Design review of a minibinder against a Massilia DUF6985 domain-containing protein

Target sequence, possibly one domain of the protein: MTTLTDNIIGELSFNHTWSRPYQICFFDELMDVRLSLAGDETGFIQENQRSAYAHFNANLDFHLKTAEAAIFKYYLSVCYEYRERFGSEFADRMAPIITQEKELKILIKPTTVLIQESFDSDERIVGLLYDCSWDTSLGLAVKFINENIDEVGPQDIIL

Starting minibinder, 64 residues: RRRRRRFRLLRYRIVHRPDPDRPYYAQLWLRDRETGEFVVLSLAPRATPEEAQAAVDRFLEENV

Predicted complex (target, then binder):
């Protein structure tokens, strides 16, 4: 078993990705997720990845709550499109019409905090990854750049 | 007994980083069928983009 210990990020193990257990607060509930560090099996860690983790972790609850609000806004913007794809039989289960942010709690499930690599700058890039009811094929992500939300959408936005 | 591939490929890219010898490697975004989770996986760096692409092709043949 290949492991890597970093003074800032902690002890990671490699199984196709570098990861460790991590906890976040999700709609006022502590959730076990995976902290994932992008990179190959050599274990080279960029300094901006250490900074990304440190900055994000220092205000973790604030970032998670900010993400919840952004997901709500995003969902309202795409909900009717997904409902049309599901059709009348499945739309209410898979893409229900909601009016309150807290109704997202049963539609999405956080799985991963990804510390992404940056290649063109010293940007700190973090992805919050979720399963979601309305897109089981592509899931959902919130991409942060320098602790600000850059995009909400299917998970491929983090590449 | 059914044969199952562990991963489903959703997207990949070949990235360039500053390294004098092996600056190219692929990042793959995958669905892990064993855990049901999405993962980002990086392949070992290569000297050329063509070699990085070949590594993707081998990974897909073996795992997808």
């Amino acid at each position: 078993m290949t492991t890597l210990t970093d003074n800032i990020i902690g002890e990671l193990s490699f199984n196709h990705t570098w990861s460790r257990p991590y906890q976040i607060c999700f709609f006022d509930e502590l959730m076990d997720v995976r902290l994932s560090l992008a990179g190959d099996e050599t274990g080279f860690i960029q300094e901006n990845q250490r900074s990304a983790y440190a900055h994000f972790n220092a205000n973790l609850d604030f970032h998670l709550k900010t993400a919840e609000a952004a997901i709500f806004k995003y969902y309202l913007s795409v909900c009717y499109e997904y409902r049309e794809r599901f059709g009348s039989e499945f739309a209410d289960r898979m893409a229900p019409i909601i009016t309150q942010e807290k109704e997202l709690k049963i539609l999405i499930k956080p799985t991963t905090v990804l510390i992404q690599e940056s290649f063109d700058s010293d940007e700190r890039i973090v992805g919050l990854l979720y399963d979601c009811s309305w897109d089981t094929s592509l899931g959902l992500a919130v991409k942060f750049i320098n602790e600000n939300i850059d995009e909400v959408g299917p998970q491929d936005i983090i590449l | 007994r059914r044969r199952r591939r562990r991963f489903r490929l959703l997207r990949y890219r070949i990235v360039h980083r500053p390294d004098p010898d092996r600056p190219y490697y692929a990042q793959l975004w995958l669905r892990d069928r064993e855990t049901g989770e999405f993962v980002v996986l990086s392949l070992a760096p290569r000297a050329t983009p063509e070699e990085a692409q070949a590594a993707v092709d081998r990974f897909l043949e073996e795992n997808v």

The site on the target combined a hydrophobic patch (Leu114, Leu138 and Leu159) with charged residues (Arg34, Glu117, Asp131 and Asp156) and loops carrying His16, Asp40 and Phe119. The starting binder met it with three strands. All structures and binding effects described here were computed, and none was measured. Each candidate was made from the running best, initially the starting design.

Ser42→Thr, when placed in the running best, shifted predicted binding very unfavorably. Ser42, on the binder's third strand, had rested against target Gly39 and Asp40. The candidate could not be placed reliably, so it is only an inference that threonine's extra methyl group crowded this loop.

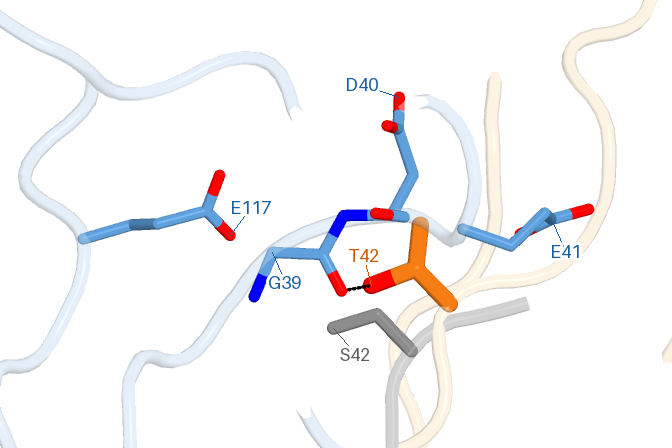
Ser42→Thr, with the old side chain gray, the new one orange, and target Gly39, Asp40, Glu41 and Glu117 blue. Only one of the repeated predictions is pictured each time, with dashes for its possible hydrogen bonds; the text follows the consensus of the predictions, so the two can differ.

The His16→Glu/Phe38→Arg/Asn63→Tyr candidate's predicted engagement faded sharply. Binder Phe38 had lain against target Ser137, Leu138, Gly139 and Gln155, while the other two positions contributed little contact. Losing that aromatic packing may have mattered, but no dependable complex emerged and the substitutions were not separated.

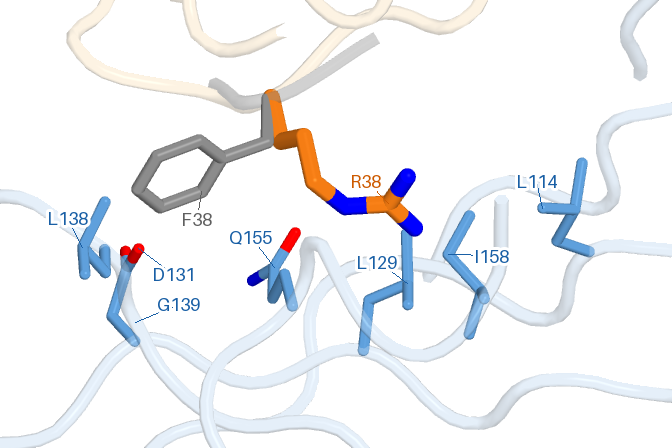
Phe38→Arg, laid onto the earlier design's pose, with target Asp131, Leu138, Gly139 and Gln155.

For Glu37→Met/Phe38→Met/Leu41→Phe, modelled binding deteriorated. These third-strand substitutions removed the charge paired with target Arg34, exchanged a ring for a flexible chain, and enlarged the residue against target His16. Any of them could have contributed, and the new contacts were uncertain.

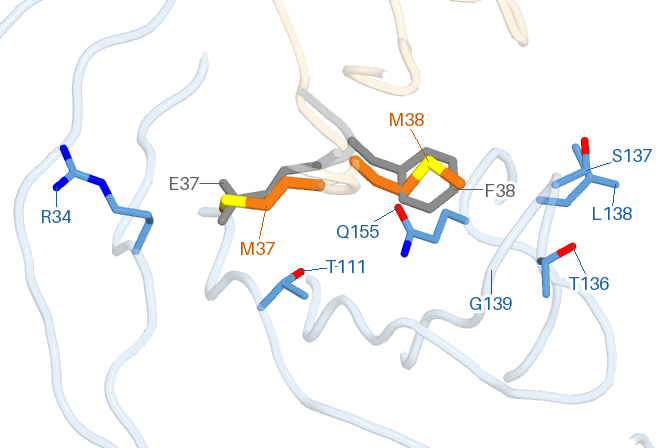
Phe38→Met and Glu37→Met with target Arg34, Ser137, Leu138 and Gln155.

Introducing Glu37→Gly/Ser42→Tyr/Leu43→Phe moved predicted binding strongly for the worse. The salt bridge to target Arg34 was no longer possible, and two bulky rings replaced smaller residues near target Asp40. Crowding, or a strand loosened by glycine, was plausible, though there was no trustworthy pose to check.

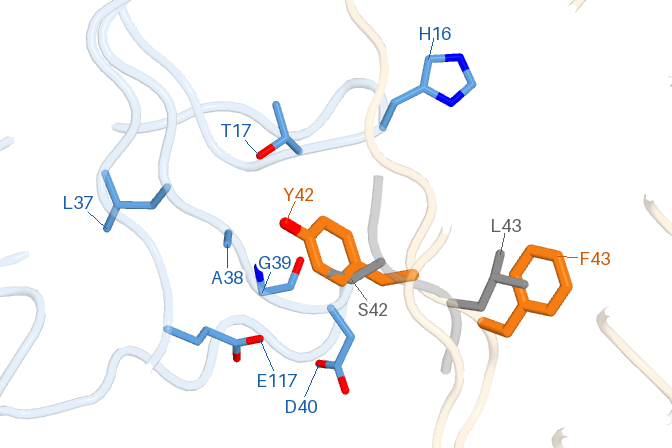
Ser42→Tyr and Leu43→Phe with target His16, Gly39, Asp40 and Glu117.

The Arg13→Phe candidate's computed engagement fell steeply. Arg13, on the binder's first strand, had leaned on target Leu159, and its replacement left the docking unresolved. Leu159 ended the target chain as modelled, so a flexible, positive side chain may have suited that spot better than a rigid ring.

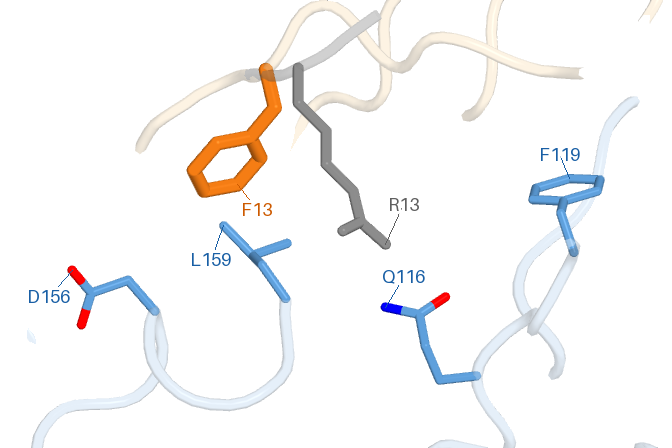
Arg13→Phe with target Gln116, Phe119, Asp156 and Leu159.

For Arg13→Gln/Arg31→Val/Leu41→Ile, predicted binding deteriorated greatly. The candidate gave up binder Arg31's salt bridge to target Asp131 and altered the residues against target Leu159 and His16. It found no convincing placement, perhaps because it brought less positive charge to an acidic site.

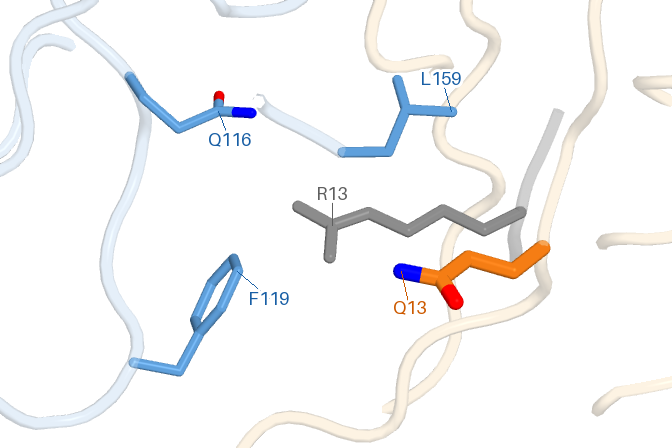
Arg13→Gln with target Gln116, Phe119 and Leu159.

Phe7→Asp/Arg11→Lys/Leu43→Val shifted modelled binding unfavorably. Binder Phe7 had contacted target His16, and binder Arg11 had held target Asp156 by both a salt bridge and a hydrogen bond to its backbone. Aspartate offers little packing surface and lysine lacks arginine's hydrogen-bonding geometry, but the new arrangement was too uncertain to confirm either explanation.

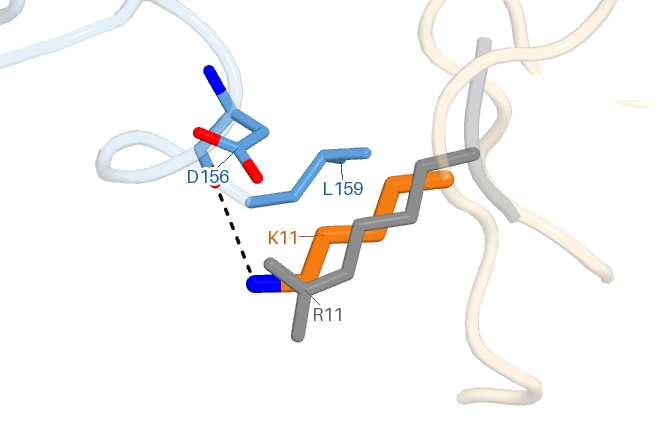
Arg11→Lys with target Asp156 and Leu159.

The Tyr25→Phe/Gln27→Ile/Phe38→Arg candidate's predicted engagement weakened drastically. On the binder's second strand, Tyr25 had hydrogen-bonded to target Glu117, and Gln27 to target Gln116 and Glu117. Neither replacement side chain could do so, which may explain the lack of a settled pose, although position 38 changed too.

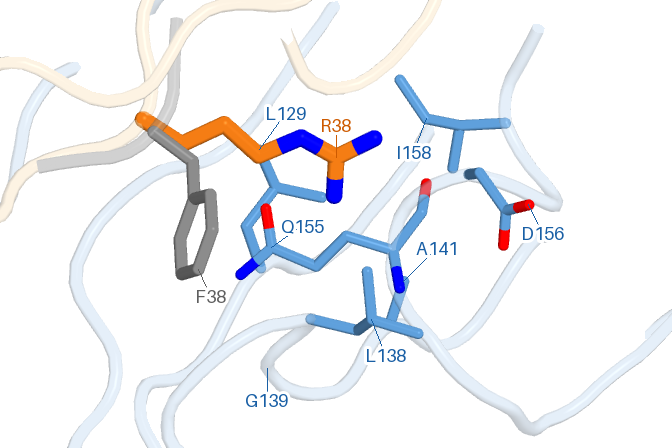
Phe38→Arg, superimposed on the earlier design's pose, with target Leu138, Gly139, Gln155 and Ile158.

For Phe38→Leu/Val40→Arg/Phe59→Tyr, computed binding worsened. Binder Val40 had nestled against target Leu114 and Leu159, where a long, charged arginine would probably fit poorly. With a smaller residue at position 38 as well, and no reliable model, the cause remained open.

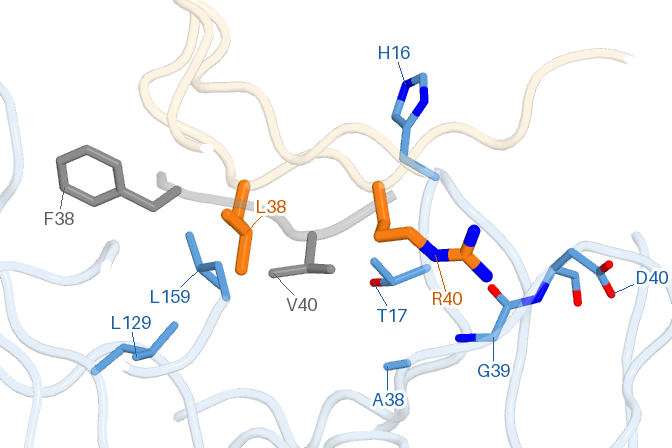
Phe38→Leu and Val40→Arg with target His16, Thr17, Leu129 and Leu159.

Glu37→Gln left predicted binding about where it was. The salt bridge to target Arg34 gave way to a glancing contact with target Thr111, suggesting that this charge pair was dispensable. The substitution was not kept.

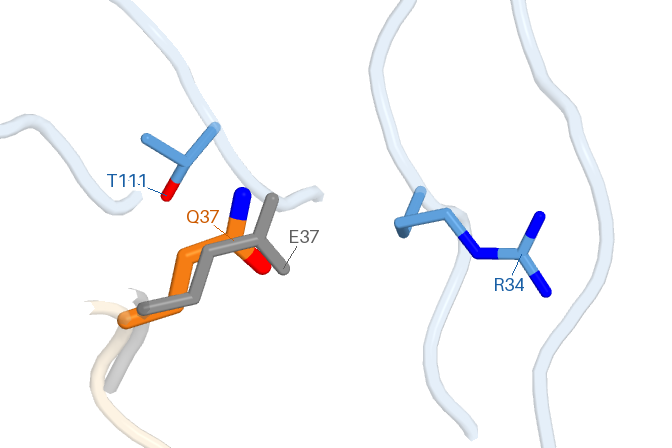
Glu37→Gln with target Arg34 and Thr111.

The Val15→Leu candidate's modelled engagement remained steady. Binder position 15 lost its contact with target Phe119, while binder Pro18 picked one up. Other gains and losses, including loss of the salt bridge to target Asp131, apparently balanced, and the starting design remained the running best.

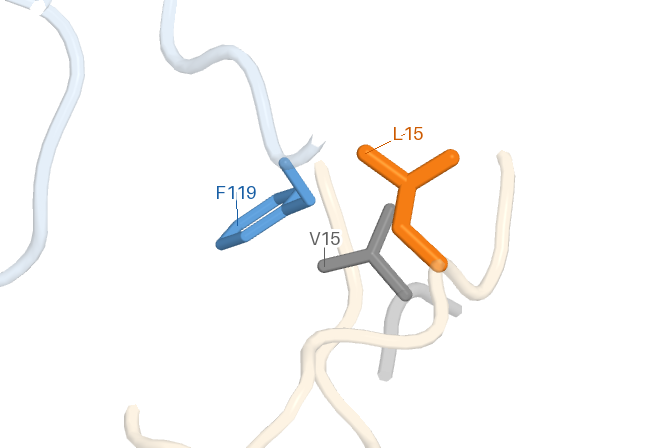
Val15→Leu with target Phe119.

For Val15→Lys/His16→Glu/Val39→Ile, predicted binding improved greatly. On the binder's third strand, Val39 had only grazed target Arg34, whereas the larger Ile39 settled against target Thr17. Binder Lys15 left target Phe119 to binder Pro18 and lightly touched target Gln116 and Leu159, while binder Glu16 stayed marginal. The added packing may have helped, but these modest changes did not clearly explain so large a gain. All three substitutions entered the running best.

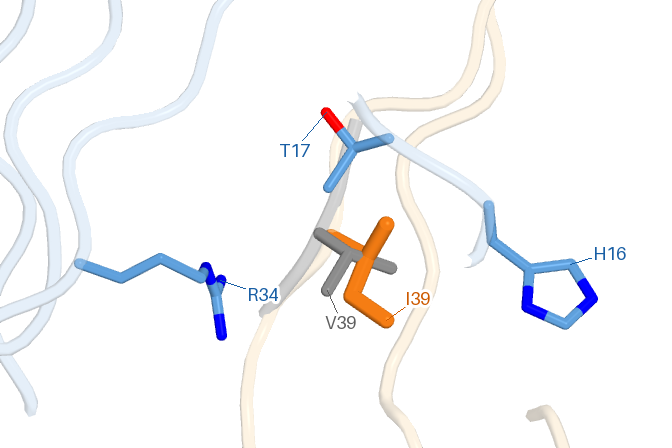
Val39→Ile with target His16, Thr17 and Arg34.

Pro18→Leu/Leu43→Thr/Ala44→Tyr, when placed in the new running best, left computed binding essentially unchanged. In the binder's loops, Tyr44 reached target Thr42, but Leu18 made less contact with target Phe119 than proline had. These effects may have cancelled, and none of the substitutions was retained.

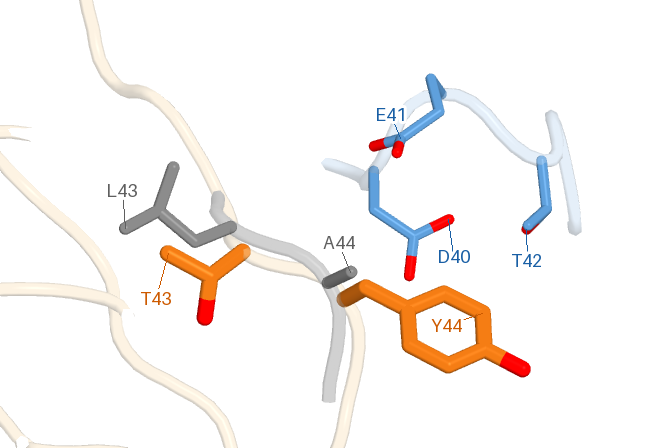
Ala44→Tyr and Leu43→Thr with target Asp40, Glu41 and Thr42.

The Leu41→Val candidate's predicted engagement intensified. Valine kept the contact with target His16, and hydrogen bonds appeared from binder Arg6 to target Asn15 and from binder Trp29 to target Gln155. Being compact and well suited to strands, valine may have let the sheet seat better. It was carried forward.

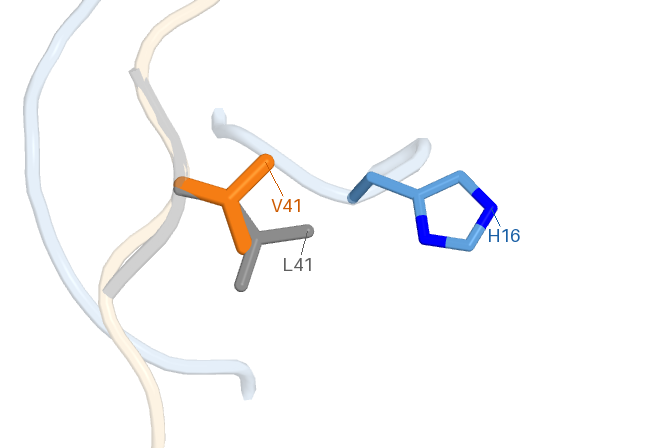
Leu41→Val with target His16.

For Trp29→Leu/Phe38→Arg/Ala44→Leu, modelled binding improved. Binder Arg38 kept the backbone hydrogen bond to target Arg34 and the packing against target Leu138 and Gln155. It also took over the salt bridge to target Asp131 from binder Arg31 and hydrogen-bonded to the backbone of target Thr136 and Ser137. Binder Leu29 lost tryptophan's hydrogen bond to target Gln155 and its contact with target Leu138, which binder Leu10 and Arg11 now touched. Binder Leu44 extended its loop's packing to target Glu41.

Arg38 had appeared in two much poorer candidates, both retaining Trp29. The smaller leucine may have made room for it, although other positions also differed. All three substitutions were kept.

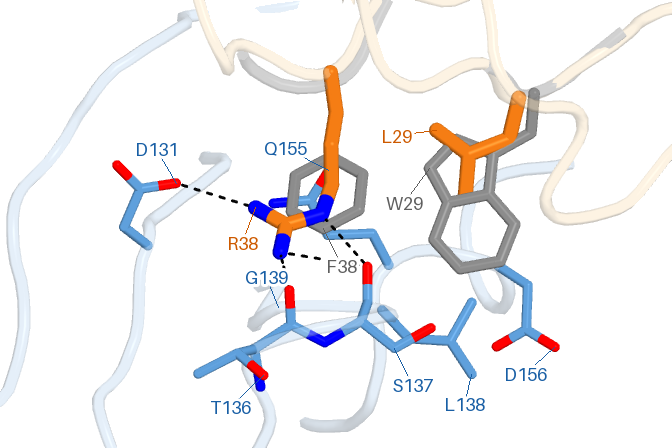
Phe38→Arg and Trp29→Leu with target Asp131, Thr136, Ser137, Leu138 and Gln155.

Adding Arg11→Ala/Phe59→Tyr/Leu60→Tyr left predicted binding roughly where it stood. The salt bridges to target Asp156 and Arg34 disappeared, as did the backbone hydrogen bond to the latter. In possible compensation, Tyr59 on the binder's helix packed against and hydrogen-bonded to target His16, while binder Tyr60 made no lasting contact. The candidate was not adopted.

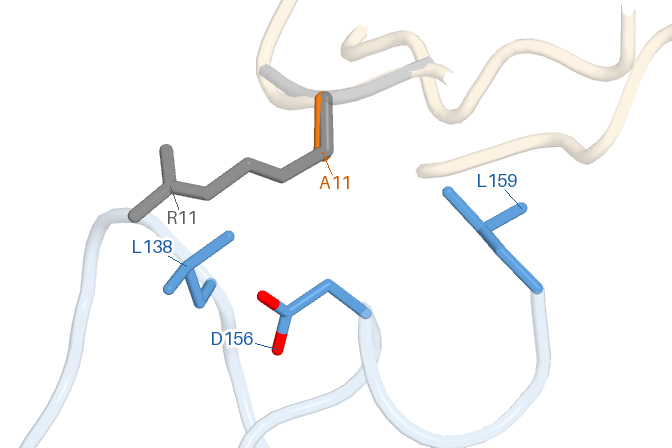
Arg11→Ala with target Leu138, Asp156 and Leu159.

The best design overall carried Val15→Lys/His16→Glu/Trp29→Leu/Phe38→Arg/Val39→Ile/Leu41→Val/Ala44→Leu. It had a confidently modelled interface and was predicted to bind far better than the start.

Final sequence: RRRRRRFRLLRYRIKERPDPDRPYYAQLLLRDRETGERIVVSLLPRATPEEAQAAVDRFLEENV

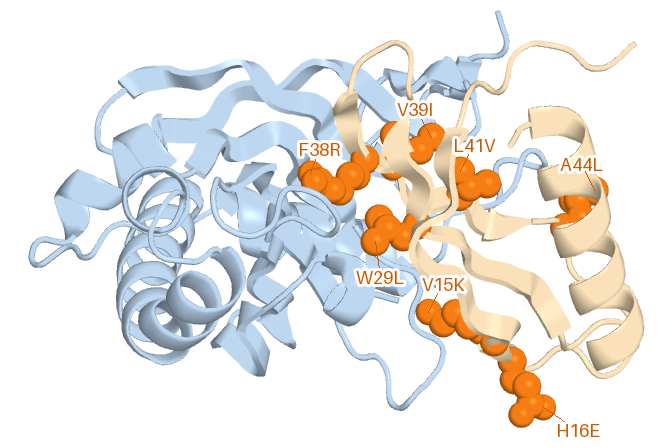
The final complex, with the target pale blue, the binder pale orange, and side chains that differ from the start as orange spheres.

The predictions favored a binder with compact aliphatic residues on its sheet: Leu29 against target Gln155, Asp156 and Leu159, Val40 against target Leu114, and Val41 against target His16. Around these, they favored polar partners, with binder Tyr25 and Gln27 bonding to target Glu117, and binder Arg38, accompanied by Leu29, engaging target Asp131 and the nearby loop backbone. Binder Arg13 covered target Leu159, and binder Arg17, Pro18 and Tyr25 covered target Phe119. Binder Lys15, Glu16, Ile39 and Leu44 were supported only as members of groups.

The clearest changes to avoid in the binder were phenylalanine at 13 and even the small step from serine to threonine at 42. Combined substitutions also argued, less directly, against arginine at 40 and against removing the polar groups at 25 and 27. The predictions tolerated losing the charge of binder Glu37 and, alongside tyrosines at 59 and 60, that of Arg11.